The target was a thioesterase.

Target sequence: MKKLNNPFIGGKDYCCFGCAPHNESGLKMEFYEDGDEVVSLWDAPDHFQGYNYILHGGVRATLIDELAAWVVFIKLKTAGYTTKLEVNYSGPVYTNRGKITLRGRLREMKKNIAVVDVDIYDEKDKIVTSGTAEYFTIPERIAVKKMMYPGYENFYQAED

Starting binder sequence: MSELEEAYLDALAAATERLLARIDASDDEGERDEAEDALYDIFIGTVFGWRNLSPAEQRAIIRRLFSPDDDELIAMGRRLR

Folding the sequences together gives this model.
Amino acid sequence: MKKLNNPFIGGKDYCCFGCAPHNESGLKMEFYEDGDEVVSLWDAPDHFQGYNYILHGGVRATLIDELAAWVVFIKLKTAGYTTKLEVNYSGPVYTNRGKITLRGRLREMKKNIAVVDVDIYDEKDKIVTSGTAEYFTIPERIAVKKMMYPGYENFYQAED
Amino acid sequence: MSELEEAYLDALAAATERLLARIDASDDEGERDEAEDALYDIFIGTVFGWRNLSPAEQRAIIRRLFSPDDDELIAMGRRLR
């Protein structure tokens, strides 16, 4: 797996709940490229619990949504908006038990709609969540201007 | 995907190509910025809530996106802003 750079760091007003490492309230996700997939290894801290020591289901949905966005950034080289998110929960995620694994991939394009599948595996590699995001994409030129998309090349280059 | 949604995506793709072509043909930064803004505003203003619109409202959006006049696409973007 190759670790992806986060080129949003240092951007004006950037404080994404999903990926900003300086957001004290955020998930601080990091990402890797593994063939056709984007991968995130993530520790579930106790303060994101719903029921005692069980990761909140809404946080799992946020992890899926953010990973789907990174699939769009990397595989489609643009940005856009999530317009539908389906999440199926097939087992609990316990907090503070080691890294869970998210794996996401582009399933298909329906015109400018990206359909992205994301799975979550618990610390024992058991599948515990499956999700599908529908992501409306816009042309890269517009994404750069209006959404601060930093350009595909910058996900593989060190920031200056 | 419904027939109206497919028609919407086709209309949006066509409008996008037309506005990108206008942007590429212009040597004026202000005209390029205006068309870029209109394209973004059309995307945002029509994609959210699409599924909650009546078929008549959906067809009206599709007709506006297929307008033969690029200046009407620019105006559509302004109204949706």
């Amino acid at each position: 797996m190759k670790k992806l750079n986060n080129p949003f760091i240092g951007g004006k007003d950037y404080c994404c709940f999903g990926c900003a490492p300086h957001n004290e309230s955020g998930l601080k996700m990091e990402f890797y490229e593994d063939g056709d997939e984007v991968v995130s290894l993530w520790d579930a801290p106790d303060h994101f619990q719903g029921y005692n020591y069980i990761l909140h289901g809404g946080v799992r949905a946020t992890l899926i949504d953010e990973l789907a966005a990174w699939v769009v950034f990397i595989k489609l080289k643009t940005a856009g908006y999530t317009t539908k998110l389906e999440v199926n929960y097939s087992g609990p995620v316990y907090t503070n038990r080691g890294k869970i694994t998210l794996r996401g991939r582009l399933r298909e394009m329906k015109k400018n709609i990206a359909v992205v599948d994301v799975d979550i595996y618990d610390e024992k590699d058991k599948i515990v969540t499956s999700g599908t995001a529908e992501y409306f994409t816009i042309p890269e030129r517009i994404a750069v201007k209006k959404m601060m998309y930093p350009g595909y090349e910058n996900f593989y280059q060190a920031e200056d | 995907m419904s027939e109206l949604e497919e028609a919407y995506l086709d209309a949006l793709a066509a409008a996008t190509e037309r506005l990108l072509a206008r942007i590429d043909a212009s040597d004026d930064e202000g005209e390029r910025d205006e068309a870029e803004d209109a394209l973004y505003d059309i995307f945002i203003g029509t994609v959210f809530g699409w599924r909650n619109l009546s078929p008549a409202e959906q067809r009206a959006i599709i007709r506006r996106l297929f307008s033969p006049d690029d200046d009407e696409l620019i105006a559509m973007g302004r109204r949706l802003r």

All structures and mutational effects described here came from computational predictions, not from measurements.

## Variant 1: Tyr40Phe

Binder Tyr40, in helix 2, hydrogen-bonded to target Tyr81 and lay against Tyr81, Ile138, Ile142, Lys146 and Met147. Following Tyr40Phe, the target was predicted to be bound about as well as by the running best, at this point the starting design. Phenylalanine lost Tyr81 but kept the other contacts, suggesting that the hydroxyl was dispensable. Tyr40 was retained.

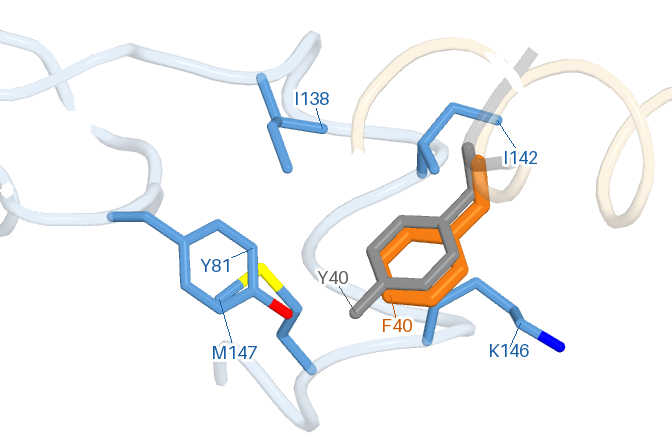
Tyr40Phe, with the old side chain in gray, the new one in orange, and target Tyr81, Ile138, Ile142, Lys146 and Met147 in blue. Dashes in these pictures mark polar contacts in a single prediction; the description keeps to bonds found in a majority of the models.

## Variant 2: Ile44Pro

Ile44, in binder helix 2, rested against target Tyr81. With Ile44Pro, binding was expected to fall sharply relative to the running best. Proline touched Tyr81 and Phe136, but binder Asp33, Glu36 and Asp37 lost polar interactions with target Arg141 or Lys145. Lacking a backbone amide hydrogen, proline probably distorted the helix, and it was rejected.

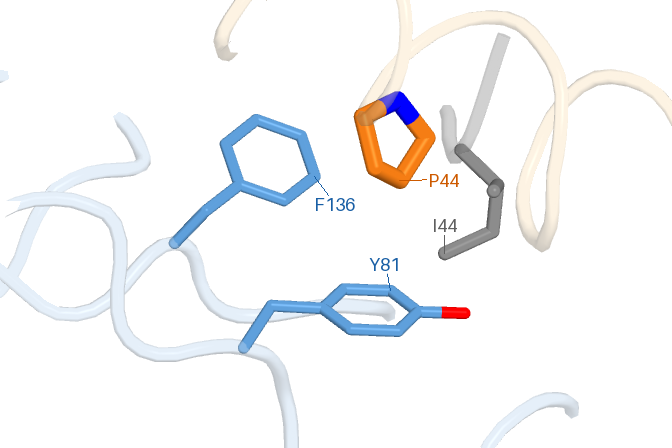
Ile44Pro with target Tyr81 and Phe136.

## Variant 3: Asp24Gln

Asp24, in binder helix 1, formed a salt bridge with target Arg141. The Asp24Gln variant's predicted affinity was maintained. Glutamine made no persistent target contact, so this bridge apparently contributed little, perhaps because binder Glu36 also paired with Arg141. The running best was unchanged.

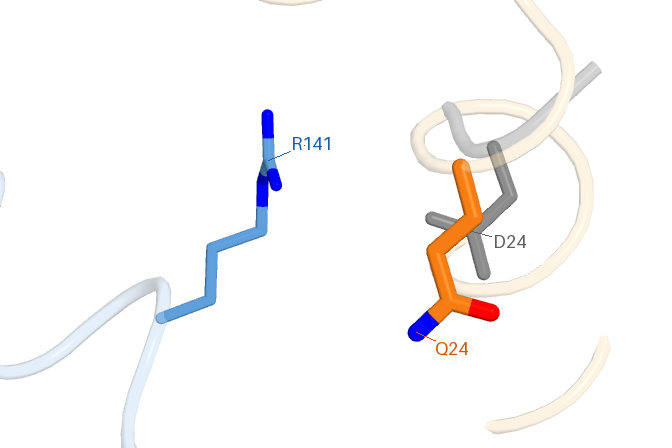
Asp24Gln with target Arg141.

## Variant 4: Leu12Val

Leu12, in binder helix 1, only grazed target Asn112. Following Leu12Val, the target was predicted to be bound less well than by the running best. Valine had no lasting contact with the target, but so marginal a loss hardly explained the result. Its β-branched side chain suits helices less well than leucine does and may have destabilized helix 1. Leu12 was kept.

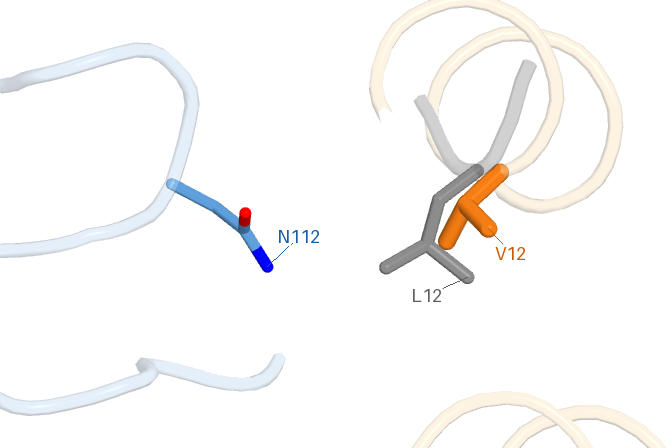
Leu12Val with target Asn112.

## Variant 5: Leu12Pro

Leu12Pro replaced the same binder leucine at the edge of target Asn112. Binding was expected to drop far below that of the running best. The binder could not be placed reliably on the target, leaving no contacts to interpret. Proline disrupts helices much more than valine, so both results were consistent with a structural role for Leu12. The mutation was discarded.

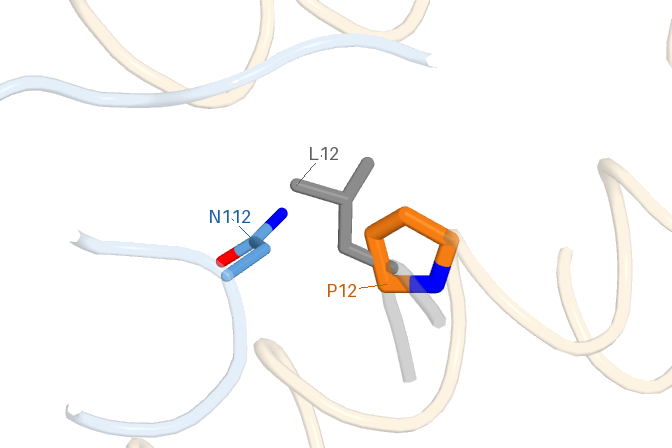
Leu12Pro with target Asn112.

## Variant 6: Asp37Ser

Asp37, in binder helix 2, formed salt bridges with target Lys145 and Lys146. The Asp37Ser variant's computed affinity was essentially unchanged. Serine hydrogen-bonded to Lys146, while binder Leu9 and Leu20 lost contact with target Ile113 and Pro139, respectively, and binder Asp33 lost its backbone hydrogen bond to Lys145. A neutral polar group thus appeared sufficient here, although it was not carried forward.

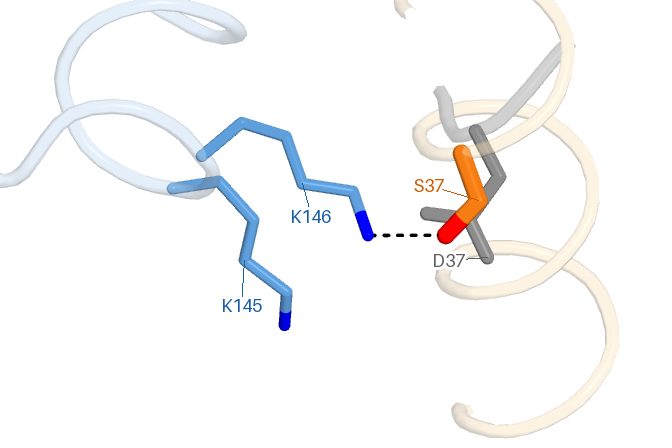
Asp37Ser with target Lys145 and Lys146.

## Variant 7: Glu36Trp

Glu36, in binder helix 2, formed salt bridges with target Arg141 and Lys145 and lay alongside Ile142 and Lys145. Following Glu36Trp, the target was predicted to be bound more weakly than by the running best. Tryptophan touched all of these residues but could not pair with their charges, and binder Leu20 and Ile23 lost contact with target Pro139 and Arg141, respectively. Added bulk seemed a poor substitute for the carboxylate, and Glu36 was kept.

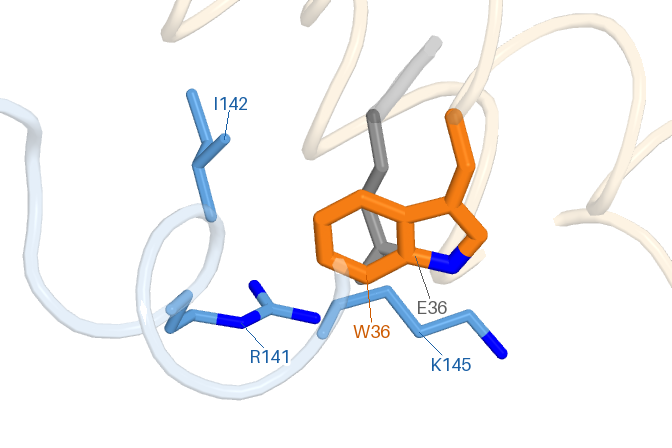
Glu36Trp with target Arg141, Ile142 and Lys145.

## Variant 8: Gly49Ala

Gly49, in binder helix 2, had no consistent contact with the target. With Gly49Ala, binding was expected to stay level with the running best. Alanine did not engage the target either, and its greater helix propensity brought no evident benefit. It was not adopted.

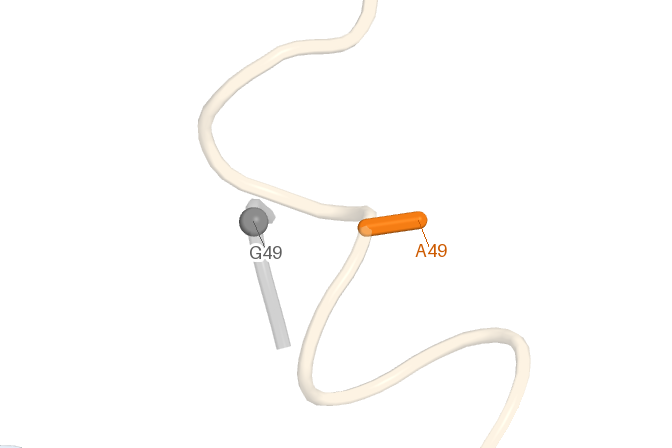
Gly49Ala, with no target residue close enough to be drawn.

## Variant 9: Glu36Asn

Glu36Asn again altered the binder glutamate that bridged target Arg141 and Lys145 and touched Ile142. The variant's predicted affinity decreased. The shorter, neutral asparagine contacted only Lys145, and neighboring binder Asp37 lost its salt bridge to that lysine. Since both a large and a small uncharged replacement fared worse, the position probably needed a negative charge able to reach the target's basic side chains. Glu36 remained.

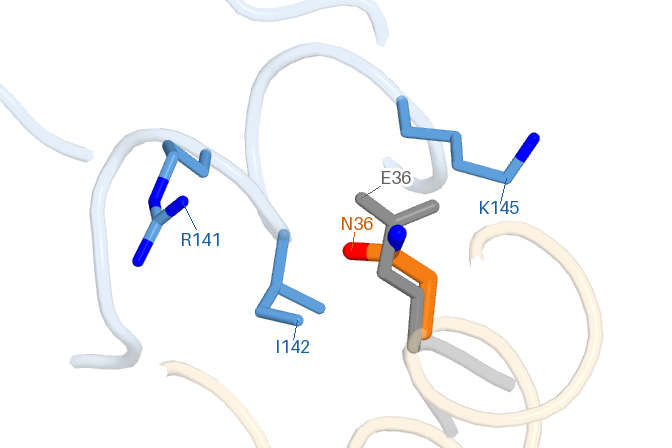
Glu36Asn with target Arg141, Ile142 and Lys145.

## Variant 10: Leu20Pro

Leu20, in binder helix 1, sat against target Pro139. Following Leu20Pro, the target was predicted to be bound far less well than by the running best. The new proline made no stable target contact. Because the Pro139 contact had also disappeared in Asp37Ser without evident cost, damage to the helix was the likelier cause. The mutation was rejected.

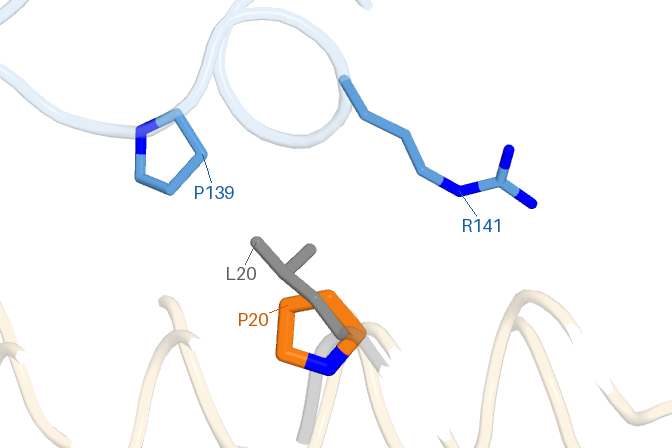
Leu20Pro with target Pro139 and Arg141.

## Variant 11: Glu5Thr

Glu5, early in binder helix 1, brushed target Ile113. With Glu5Thr, binding was expected to remain comparable to the running best. Threonine did not maintain even this contact, suggesting that the position was peripheral to the interface. Glu5 was left in place.

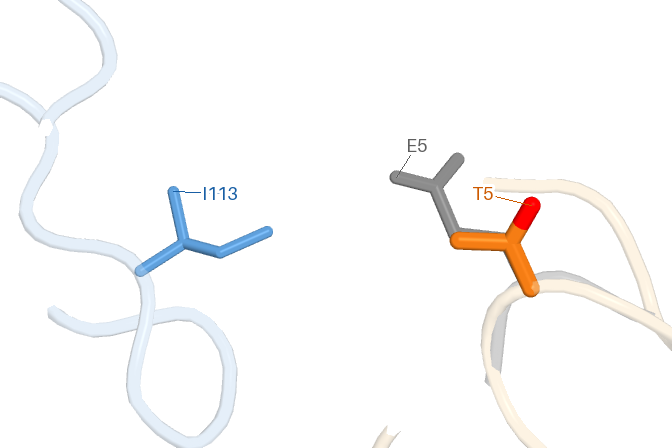
Glu5Thr with target Ile113.

## Variant 12: Met1Val

Met1, in the binder's N-terminal loop, lay against target Lys110. The Met1Val variant's computed affinity declined. Valine only skimmed Lys110, and binder Phe43 lost contact with target Phe136. The short, β-branched side chain may have seated the binder differently, although the contacts did not establish a cause. Met1 was retained.

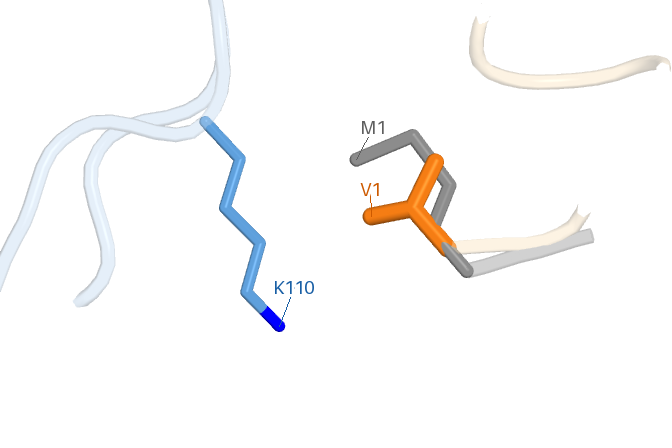
Met1Val with target Lys110.

## Variant 13: Val47Lys

Val47, in binder helix 2, contacted target Phe136. Following Val47Lys, the target was predicted to be bound better than by the running best. Lysine kept Phe136 and also reached target Thr83, while binder Leu20 lost contact with target Pro139. No new salt bridge appeared, so the gain plausibly came from lysine's long aliphatic segment covering more of the target's strands, or from its higher helix propensity. This variant became the running best.

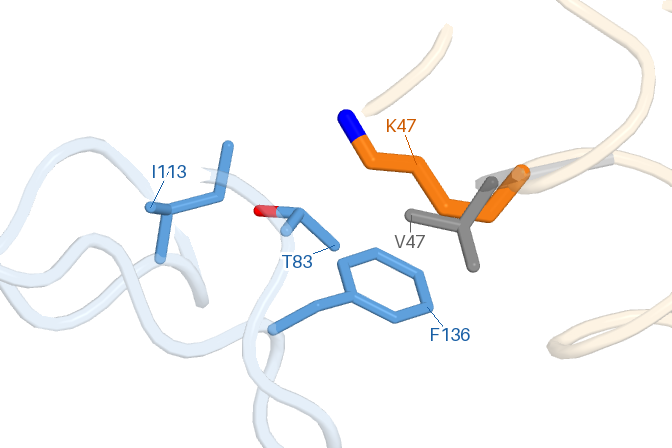
Val47Lys with target Thr83, Ile113 and Phe136.

## Variant 14: Phe43Met

In the running best, Phe43 of binder helix 2 lay against target Phe136, Ile138 and Pro139. With Phe43Met added, binding was expected to increase further. Methionine touched the same residues, and binder Leu20 regained target Pro139. The flexible side chain may have fitted this hydrophobic patch more closely than a rigid ring did. Val47Lys/Phe43Met became the running best.

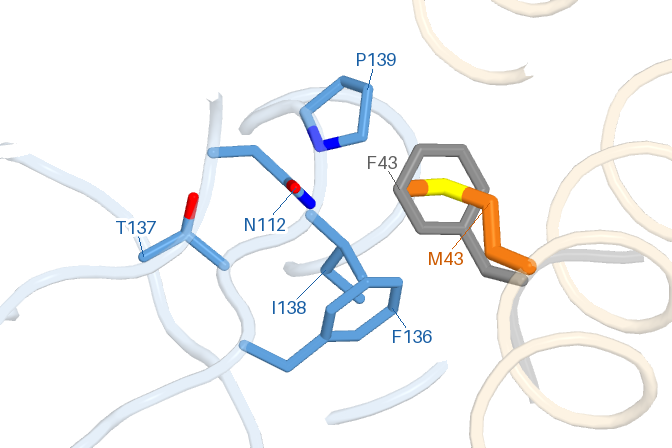
Phe43Met with target Asn112, Phe136, Thr137, Ile138 and Pro139.

## Variant 15: Asp70Gln

Asp70, in binder helix 4, did not engage the target. The Asp70Gln variant's predicted affinity was about that of the running best. Glutamine also stayed clear of the target, which probably explained why removing the charge mattered little. The mutation was not carried forward.

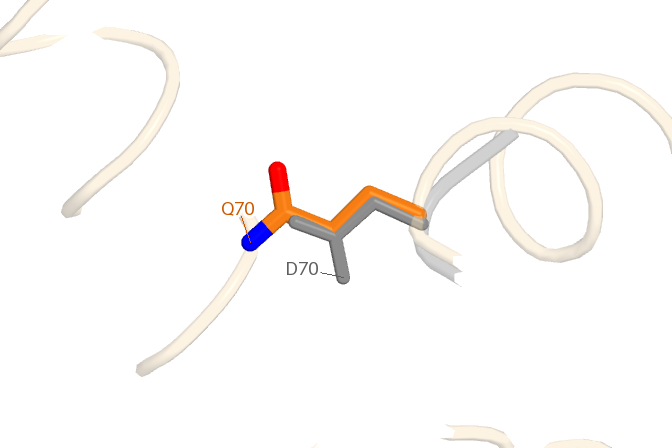
Asp70Gln, with no target residue near enough to be shown.

## Variant 16: Met1Leu

Met1Leu replaced the binder's N-terminal methionine, which still rested on target Lys110. Following this mutation, the target was predicted to be bound about as well as by the running best. Leucine made only glancing contact with target Lys110 and Lys111. Valine had loosened the Lys110 contact too, so that contact did not explain their different outcomes, and side-chain length or branching may have mattered instead. Met1 was kept.

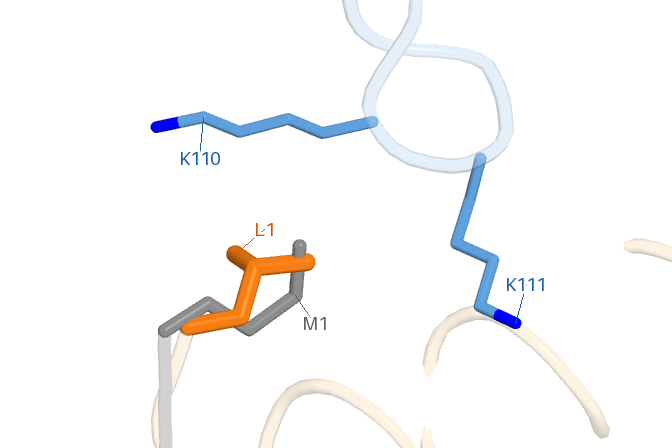
Met1Leu with target Lys110 and Lys111.

## Final design and target preferences

The best design overall was Val47Lys/Phe43Met. Its interface was modelled with confidence, and it was predicted to bind far better than the starting design.

Final binder sequence: MSELEEAYLDALAAATERLLARIDASDDEGERDEAEDALYDIMIGTKFGWRNLSPAEQRAIIRRLFSPDDDELIAMGRRLR

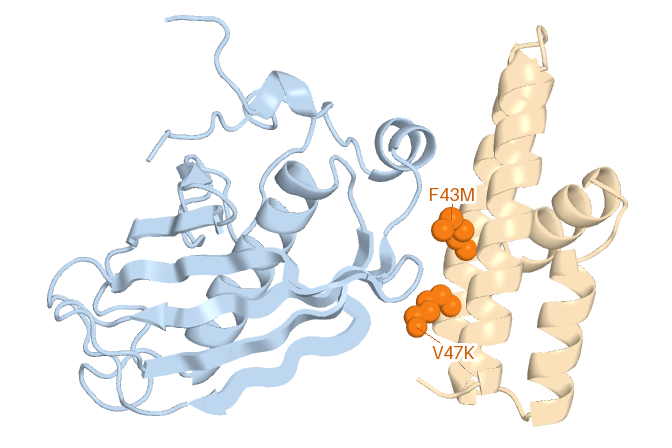
The final complex, with the target in pale blue, the binder in pale orange, and the side chains that differ from the start as orange spheres.

The predictions favored a binder whose helix 2 covered a largely nonpolar target surface and supplied negative charge to the basic helix beside it. On the nonpolar side, they preferred flexible methionine at binder position 43, against target Phe136, Ile138 and Pro139, and a long lysine at position 47, across Thr83 and Phe136. Either tyrosine or phenylalanine served at position 40, against target Ile142 and Lys146. Binder Ile44 and Phe48 completed this face at target Tyr81.

On the charged side, the predictions favored glutamate at binder position 36, between target Arg141 and Lys145, whereas the acids at positions 24 and 37 could each be neutralized with little effect. Leucine was preferred at binder position 12, which touched target Phe136 in the final design, and methionine or leucine at position 1, near target Lys110. The mutations to avoid, according to the predictions, were uncharged replacements of Glu36, valine at positions 1 and 12, and above all proline within the interface helices.